Biochemist: This site mixes exposed carboxylates with hydrophobic side chains, so a binder must replace water around charges while covering nonpolar surface. What are the molecules?

Structural biologist: The target is a phytocystatin-like peptidase inhibitor from Trichomonas vaginalis, and the binder is a nanobody, numbered sequentially along its chain. Every structure and every gain, loss or tie here is computed, not measured.

Target: MSCCGGRCGCGGVKPANVDDEHVIQAFKDAVALANQKNGTNLEFVELITATQQVVSGFIFEGVVKTNDGDYKAKIWCKPGNTEKELQSFEKY

Starting nanobody: QVQLVESGGGLVRTGGSLRLSCAASGSILHSSPLKWYRQAPGLQREWIATIRTRRKNEYASSVEGRFTGSRENEETVYLYLNNLEPEDTAVYYCEVISSFDLRDYWGQGTQVTVSS

This is the structural model for those sequences.
């Protein structure tokens, strides 16, 4: 794919629908993984922005609102819905 | 460049109805929810509704059951205001946060005035 914008890929990154149940679940999982890694107890409140990139699976990146502020999260959803790997989770 | 423009406000009597619209350029509404806020004179801006793309719309308790939002297309969202009361008098705004540039876009507002 050689284009950008919402109709074809350009560098592979495009908007993801923040109301899509699978996108939301990826960011809920990102919060859970961050809690596990950091010893925190953040609660997912709302997904504010999201982008997706086709890789081996999908990389989602976006801003998530929690009960203790907003965070920018990047999470790799591996092929076949088998496993998710938190790539970054930073206060926004 | 994204622009949001509200319209449809006006003067209406208690118990009346209005339809507000928010027109968005740039197809931003395809992947992002649109939020409605209002600001009465001397008060802080109040969230009143979130119009979702693929999930159920959400409403503040103060307007639930009276206000209903709907998406017409990727460029236009409506907010139907029913059974209006003088306390609903305010400037109504729409907001969208873009995933492309992470910017928070607001319209200029449309005035709703409810008379006794």
């Amino acid at each position: 794919m050689s284009c950008c914008g919402g109709r074809c890929g350009c560098g592979g990154v495009k908007p993801a629908n923040v109301d899509d149940e699978h996108v939301i679940q990826a960011f809920k999982d990102a919060v859970a993984l961050a809690n596990q890694k950091n010893g925190t107890n953040l609660e997912f409140v709302e997904l504010i922005t999201a982008t997706q990139q086709v890789v081996s699976g999908f990389i989602f990146e976006g801003v998530v609102k929690t009960n203790d502020g907003d965070y920018k999260a990047k999470i790799w959803c591996k092929p076949g819905n088998t496993e998710k790997e938190l790539q970054s989770f930073e206060k926004y | 460049q994204v622009q949001l423009v509200e319209s449809g406000g006006g003067l209406v009597r208690t118990g009346g109805s209005l339809r507000l619209s928010c027109a968005a350029s740039g197809s931003i509404l395809h992947s992002s929810p649109l939020k409605w806020y209002r600001q009465a004179p001397g008060l802080q801006r109040e969230w009143i509704a979130t119009i979702r793309t693929r999930r159920k719309n959400e409403y503040a308790s103060s307007v639930e059951g009276r206000f209903t939002g709907s998406r017409e297309n990727e460029e236009t969202v409506y907010l139907y205001l029913n059974n209006l009361e003088p306390e609903d008098t305010a400037v109504y705004y729409c907001e969208v946060i873009s995933s492309f540039d992470l910017r928070d876009y607001w319209g200029q507002g449309t005035q709703v005035t409810v008379s006794s």

Biochemist: Taking that nanobody as the template, what about serine 32 to glycine, proline 33 to arginine and serine 99 to threonine?

Structural biologist: In CDR1, Ser32 grazes target Val18 and Pro33 packs against it. Ser99, in CDR3, contacts target Thr49 and hydrogen-bonds to the Ala50 backbone. Predicted binding is much weaker. No reliable pose emerges, so the cause is unclear.

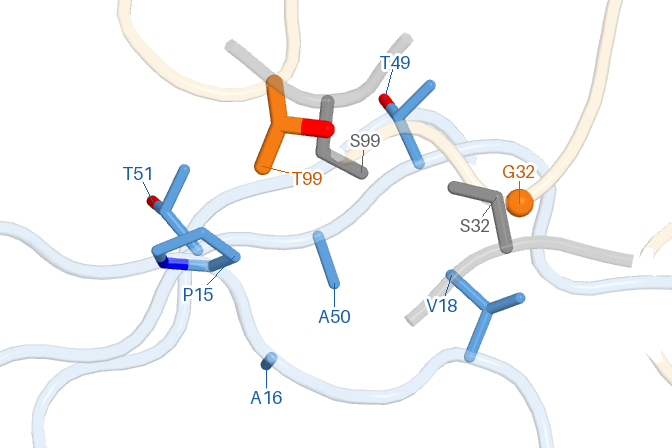
Serine 99 to threonine and serine 32 to glycine near target Val18, Thr49 and Ala50, with old side chains gray, new ones orange and target residues blue. The close-ups each come from a single predicted structure, whose polar contacts are dashed; the text counts only contacts that most of the models share.

Biochemist: And proline 33 to leucine alone?

Structural biologist: That replaces the ring resting on target Val18. Predicted affinity decreases sharply, and the pose is uncertain. Perhaps this version of the loop relies on proline's rigidity.

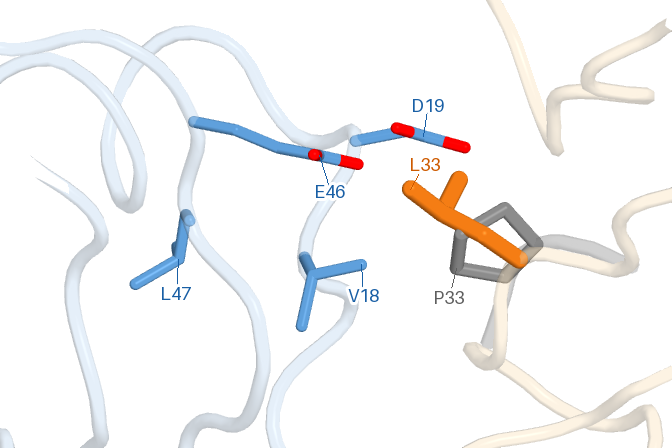
Proline 33 to leucine, overlaid on the earlier pose near target Val18 and Glu46.

Biochemist: Serine 31 to glutamine with arginine 55 to valine?

Structural biologist: Ser31 touches target Asn17 and pairs backbones with Val18. Arg55, in CDR2, lies against target Ile24 and salt-bridges Asp19. Predicted affinity is lower. There is no dependable pose, but losing the charge pair may contribute.

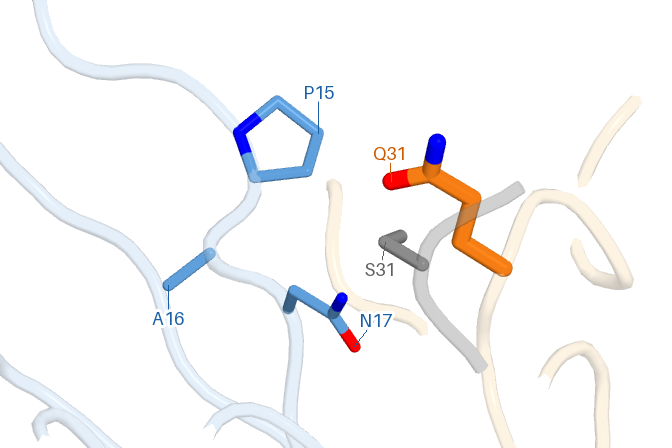
Serine 31 to glutamine beside target Ala16 and Asn17.

Biochemist: Suppose we combine proline 33 to glutamate, arginine 55 to glycine and phenylalanine 100 to tryptophan.

Structural biologist: The originals contact target Val18, Asp19 with Ile24, and Pro15, respectively. The mutant is computed to be strongly unfavorable. Its placement is unresolved, though shifting charge toward negative probably suits this acidic patch poorly.

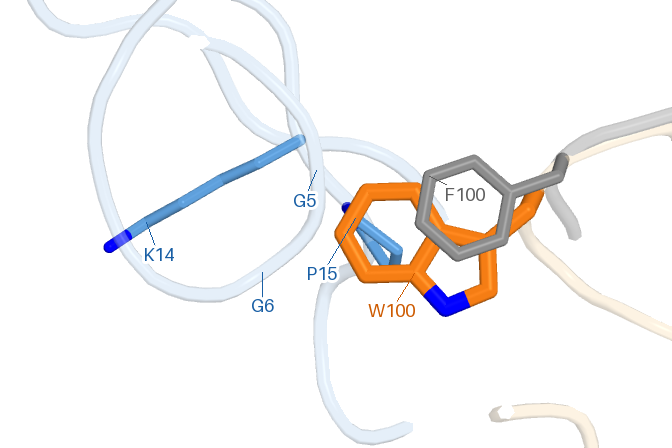
Phenylalanine 100 to tryptophan, overlaid on the earlier pose near target Lys14 and Pro15.

Biochemist: What does serine 32 to asparagine do?

Structural biologist: The serine only brushes target Val18. Predicted binding is weaker, with no trustworthy pose, and so marginal a contact doesn't explain why.

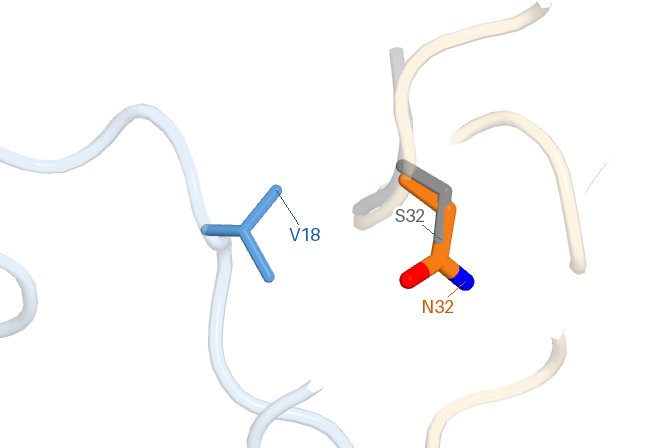
Serine 32 to asparagine near target Val18.

Biochemist: How about histidine 30 to tyrosine with arginine 55 to valine?

Structural biologist: His30 hydrogen-bonds through its backbone to target Asn17, while Arg55 pairs with Asp19. Predicted affinity decreases, and the pose is again doubtful. Two weakened mutants share Val55, which makes it a suspect.

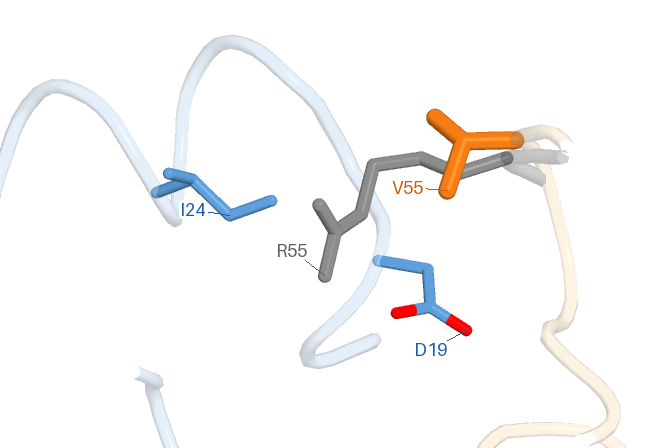
Arginine 55 to valine, overlaid on the earlier pose beside target Asp19 and Ile24.

Biochemist: Arginine 54 to threonine with phenylalanine 100 to tryptophan?

Structural biologist: Arg54 rests on target Asn17 and Asp19 and salt-bridges Asp20; Phe100 sits on Pro15. Predicted affinity increases, and this becomes the template. Thr54 hydrogen-bonds to the target's Asp19 backbone, and Trp100 covers both Lys14 and Pro15. The short polar group, the broader ring or both may outweigh the lost salt bridge.

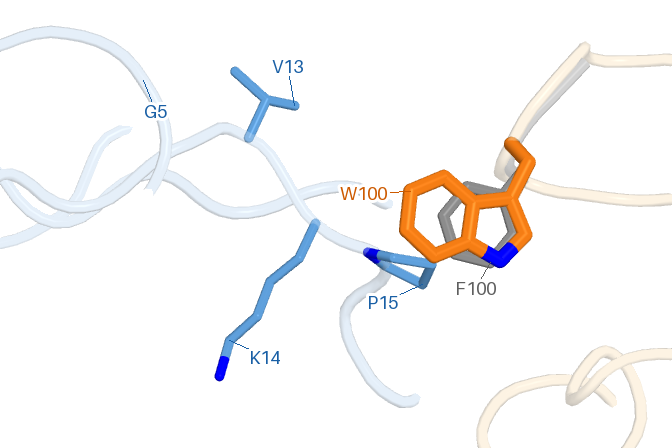
Phenylalanine 100 to tryptophan beside target Lys14 and Pro15.

Biochemist: From there, serine 31 to glutamine with serine 99 to histidine?

Structural biologist: These serines hydrogen-bond to the target backbone at Val18 and Ala50. Predicted binding is far weaker. Without a credible pose, neither substitution can be singled out.

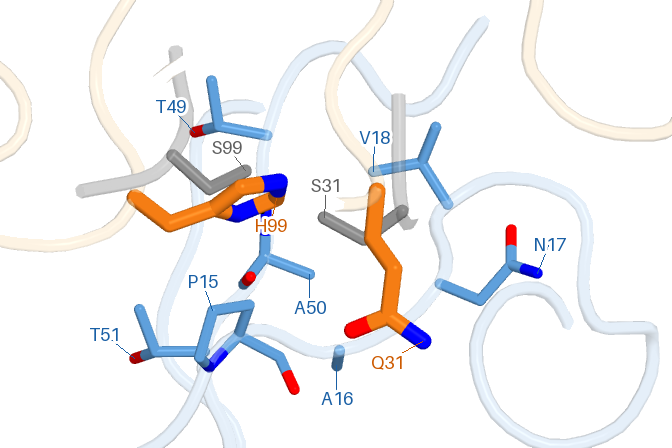
Serine 99 to histidine and serine 31 to glutamine near target Asn17, Val18 and Ala50.

Biochemist: Arginine 55 to lysine with leucine 102 to histidine?

Structural biologist: Arg55 still engages target Asp19 and Ile24, and Leu102 packs against Thr49 and Tyr92. Predicted affinity is essentially unchanged, so the template stays. Lys55 touches Asp19 without a salt bridge, while His102 hydrogen-bonds to Thr49 and meets Val63. Both may be tolerated, or their effects may cancel.

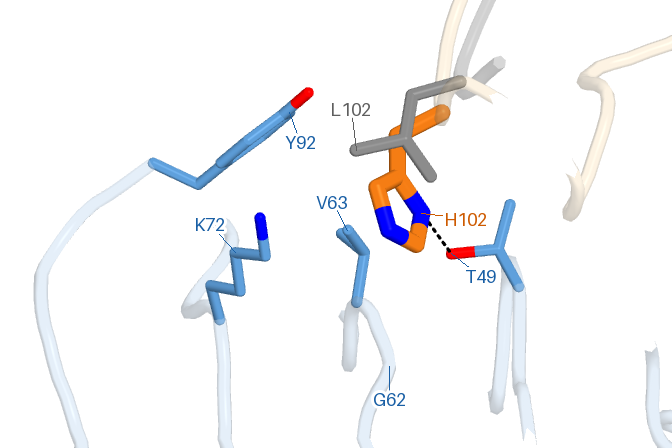
Leucine 102 to histidine near target Thr49, Val63 and Tyr92.

Biochemist: Lysine 35 to histidine with threonine 53 to histidine?

Structural biologist: Lys35 salt-bridges target Glu46, and Thr53 hydrogen-bonds to Asn17 and Asp19. Predicted affinity is much lower. No convincing pose results, but a mostly neutral ring plausibly replaces neither a full charge nor a compact hydroxyl.

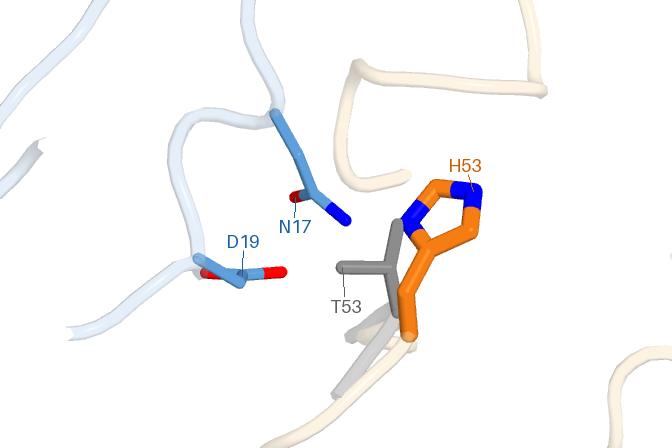
Threonine 53 to histidine, overlaid on the earlier pose beside target Asn17 and Asp19.

Biochemist: Serine 32 to asparagine with threonine 54 to isoleucine?

Structural biologist: Ser32 skims target Val18, and Thr54 bonds to the Asp19 backbone. The pair is computed to be highly unfavorable, with an unsettled pose. Isoleucine lacks the hydroxyl, but Asn32 has already lowered predicted affinity alone, so both could matter.

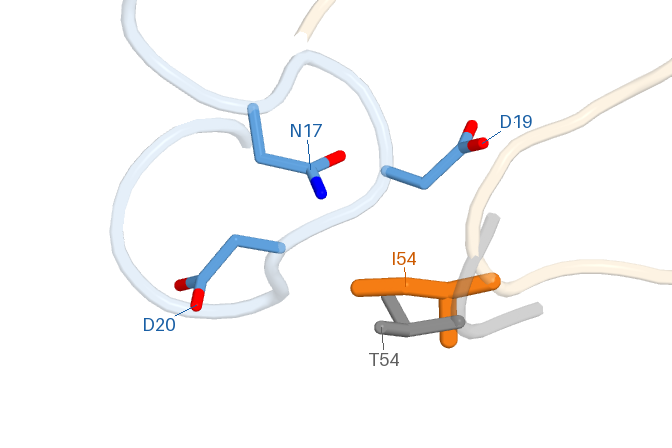
Threonine 54 to isoleucine near target Asp19 and Asp20.

Biochemist: What about serine 31 to glutamine, proline 33 to leucine and leucine 102 to phenylalanine?

Structural biologist: The first two old residues contact target Val18, and the third touches Thr49 and Tyr92. Predicted binding is much stronger, and all three enter the template. Gln31 keeps the backbone pairing and adds a hydrogen bond to the target's Asn17 backbone. Leu33 reaches Glu46 and Ile48, and Phe102 spreads over Thr49, Glu61, Gly62 and Lys72. Nanobody Ser32 now bonds to Thr49, while Arg55 loses its salt bridge. Broader coverage of the target's strands probably helps. Leu33 alone was unfavorable in the earlier prediction, so its neighbors seem to matter.

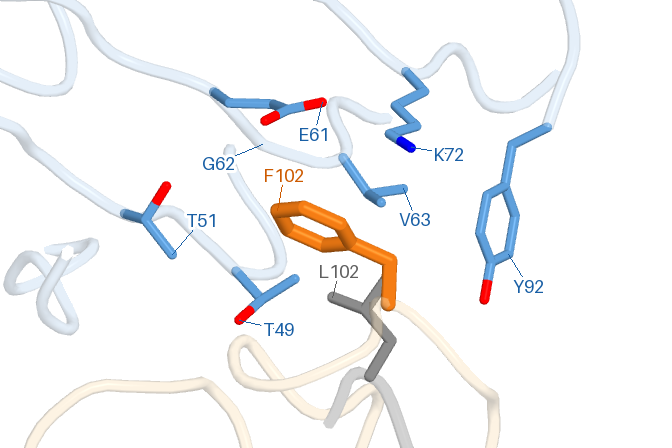
Leucine 102 to phenylalanine against target Thr49, Glu61, Gly62 and Lys72.

Biochemist: And serine 32 to asparagine in this setting?

Structural biologist: The serine here hydrogen-bonds to target Thr49. Predicted affinity is higher, so Asn32 joins the template. It keeps that bond, while nanobody Trp100 gains packing on target Pro15 and Leu33 loses a backbone bond to Ile48. The reversal suggests that asparagine fits once the loop can engage Thr49.

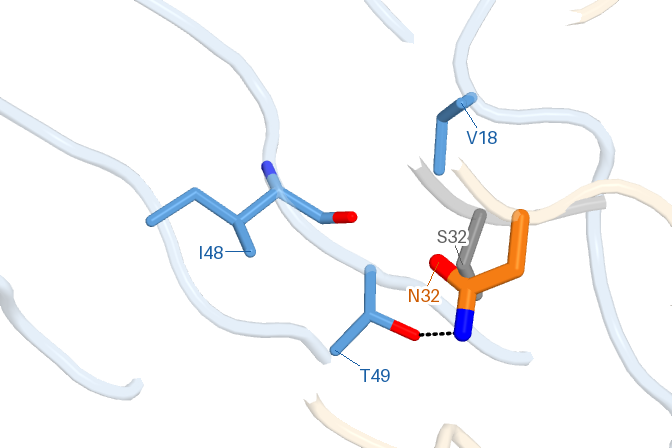
Serine 32 to asparagine near target Ile48 and Thr49.

Biochemist: Arginine 55 to valine by itself?

Structural biologist: Arg55 packs against target Asp19 and Ile24, with its backbone bonded to Asp19. Predicted affinity decreases steeply. The nanobody shifts, Val55 hardly reaches target Glu46, and CDR1 loses packing on Pro15, Ala16 and Asn17. A long, basic side chain here apparently helps hold the pose.

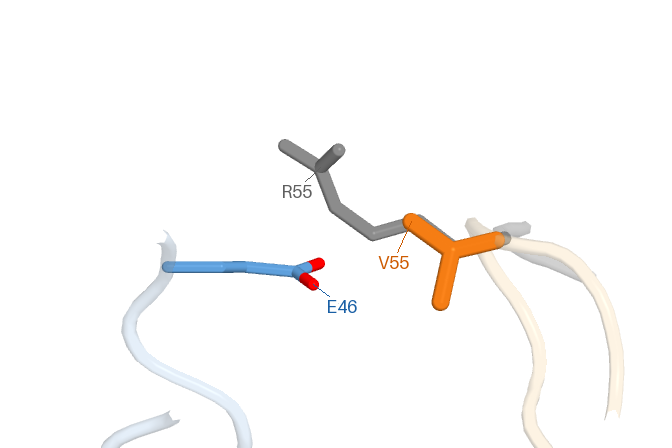
Arginine 55 to valine near target Glu46, with the old binder overlaid on the new pose.

Biochemist: Arginine 55 to valine together with serine 99 to histidine?

Structural biologist: Arg55 has those same contacts, and the Ser99 backbone bonds to target Thr49. Predicted binding is again much weaker. His99 meets target Pro15, but the nanobody slips similarly, so valine is probably sufficient to explain it.

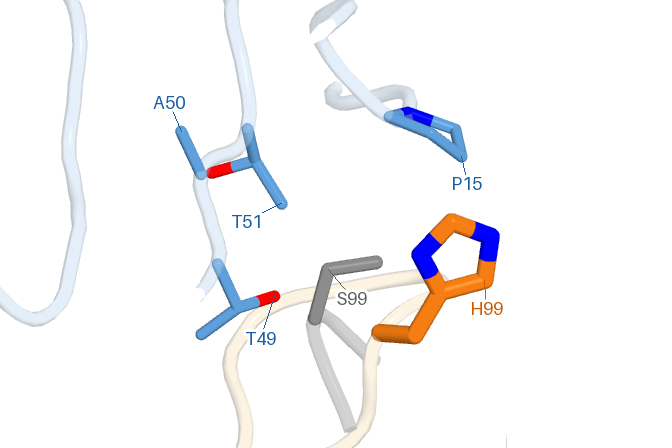
Serine 99 to histidine near target Pro15 and Thr49.

Biochemist: Histidine 30 to tyrosine with serine 99 to histidine?

Structural biologist: His30 now rests on target Pro15, and Ser99 has its backbone bond to Thr49. The combination is computed to be favorable and becomes the template. Tyr30 covers target Arg7 as well as Pro15, while His99 keeps the backbone bond and also packs on Pro15. Enclosing that proline with rings may help, though neither substitution is isolated.

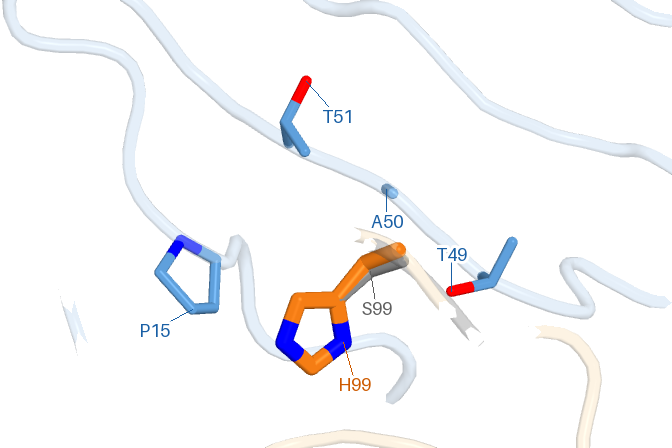
Serine 99 to histidine beside target Pro15, Thr49 and Ala50.

Biochemist: Lysine 35 to arginine, arginine 52 to asparagine and threonine 53 to lysine?

Structural biologist: Lys35 and Arg52 both salt-bridge target Glu46, Arg52 also pairs with Asp19, and Thr53 bonds to Asn17 and Asp19. Predicted affinity is far lower. The pose is unreliable, but this polar network likely depends on geometry, since net charge is preserved.

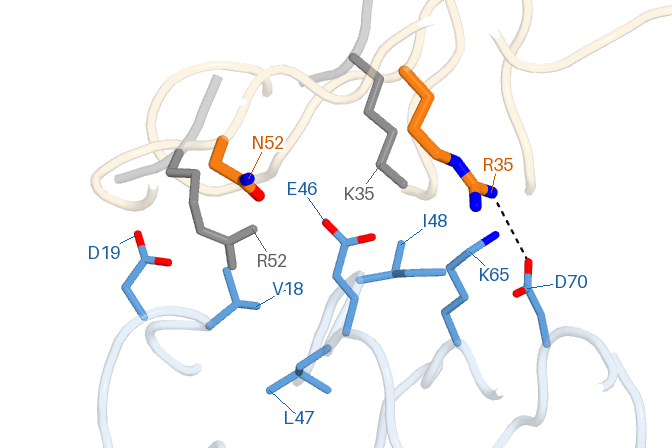
Lysine 35 to arginine and arginine 52 to asparagine near target Asp19 and Glu46.

Biochemist: Which design comes out best?

Structural biologist: The template carrying Tyr30, Gln31, Asn32, Leu33, Thr54, His99, Trp100 and Phe102. Its interface is confidently modelled, and its predicted binding is much stronger than at the start.

Final nanobody: QVQLVESGGGLVRTGGSLRLSCAASGSILYQNLLKWYRQAPGLQREWIATIRTTRKNEYASSVEGRFTGSRENEETVYLYLNNLEPEDTAVYYCEVISHWDFRDYWGQGTQVTVSS

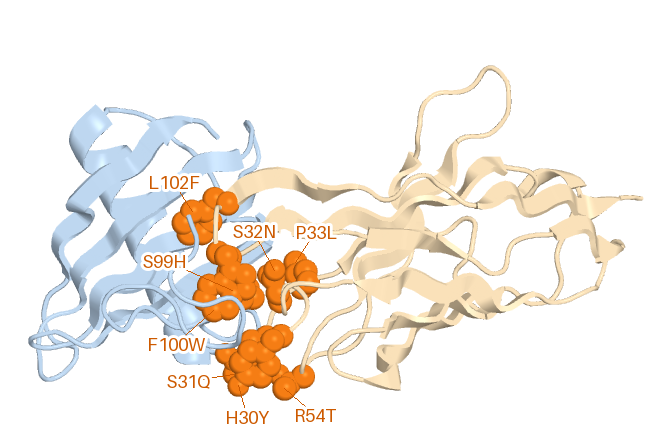
The final complex, with the target pale blue, the nanobody pale orange and side chains that differ from the start as orange spheres.

Biochemist: So what does this target want?

Structural biologist: The predictions favor a polar anchor flanked by broad packing. Nanobody Lys35 and Arg52 supply positive charge to target Glu46, and Arg52 also to Asp19. Small hydroxyl residues at 53 and 54 suit the target's Asn17 to Asp19 loop, with a long, basic residue at 55.

Rings at nanobody 30, 99 and 100 gather around target Pro15. Leu33, Ile97 and Phe102 cover the strands around target Ile48 and Thr49, while the amides at 31 and 32 meet Asn17 and Thr49.

The predictions argue against valine at 55, against rebuilding the anchor at 35, 52 and 53, and against judging positions 31 to 33 in isolation, because what fits there depends on the surrounding residues.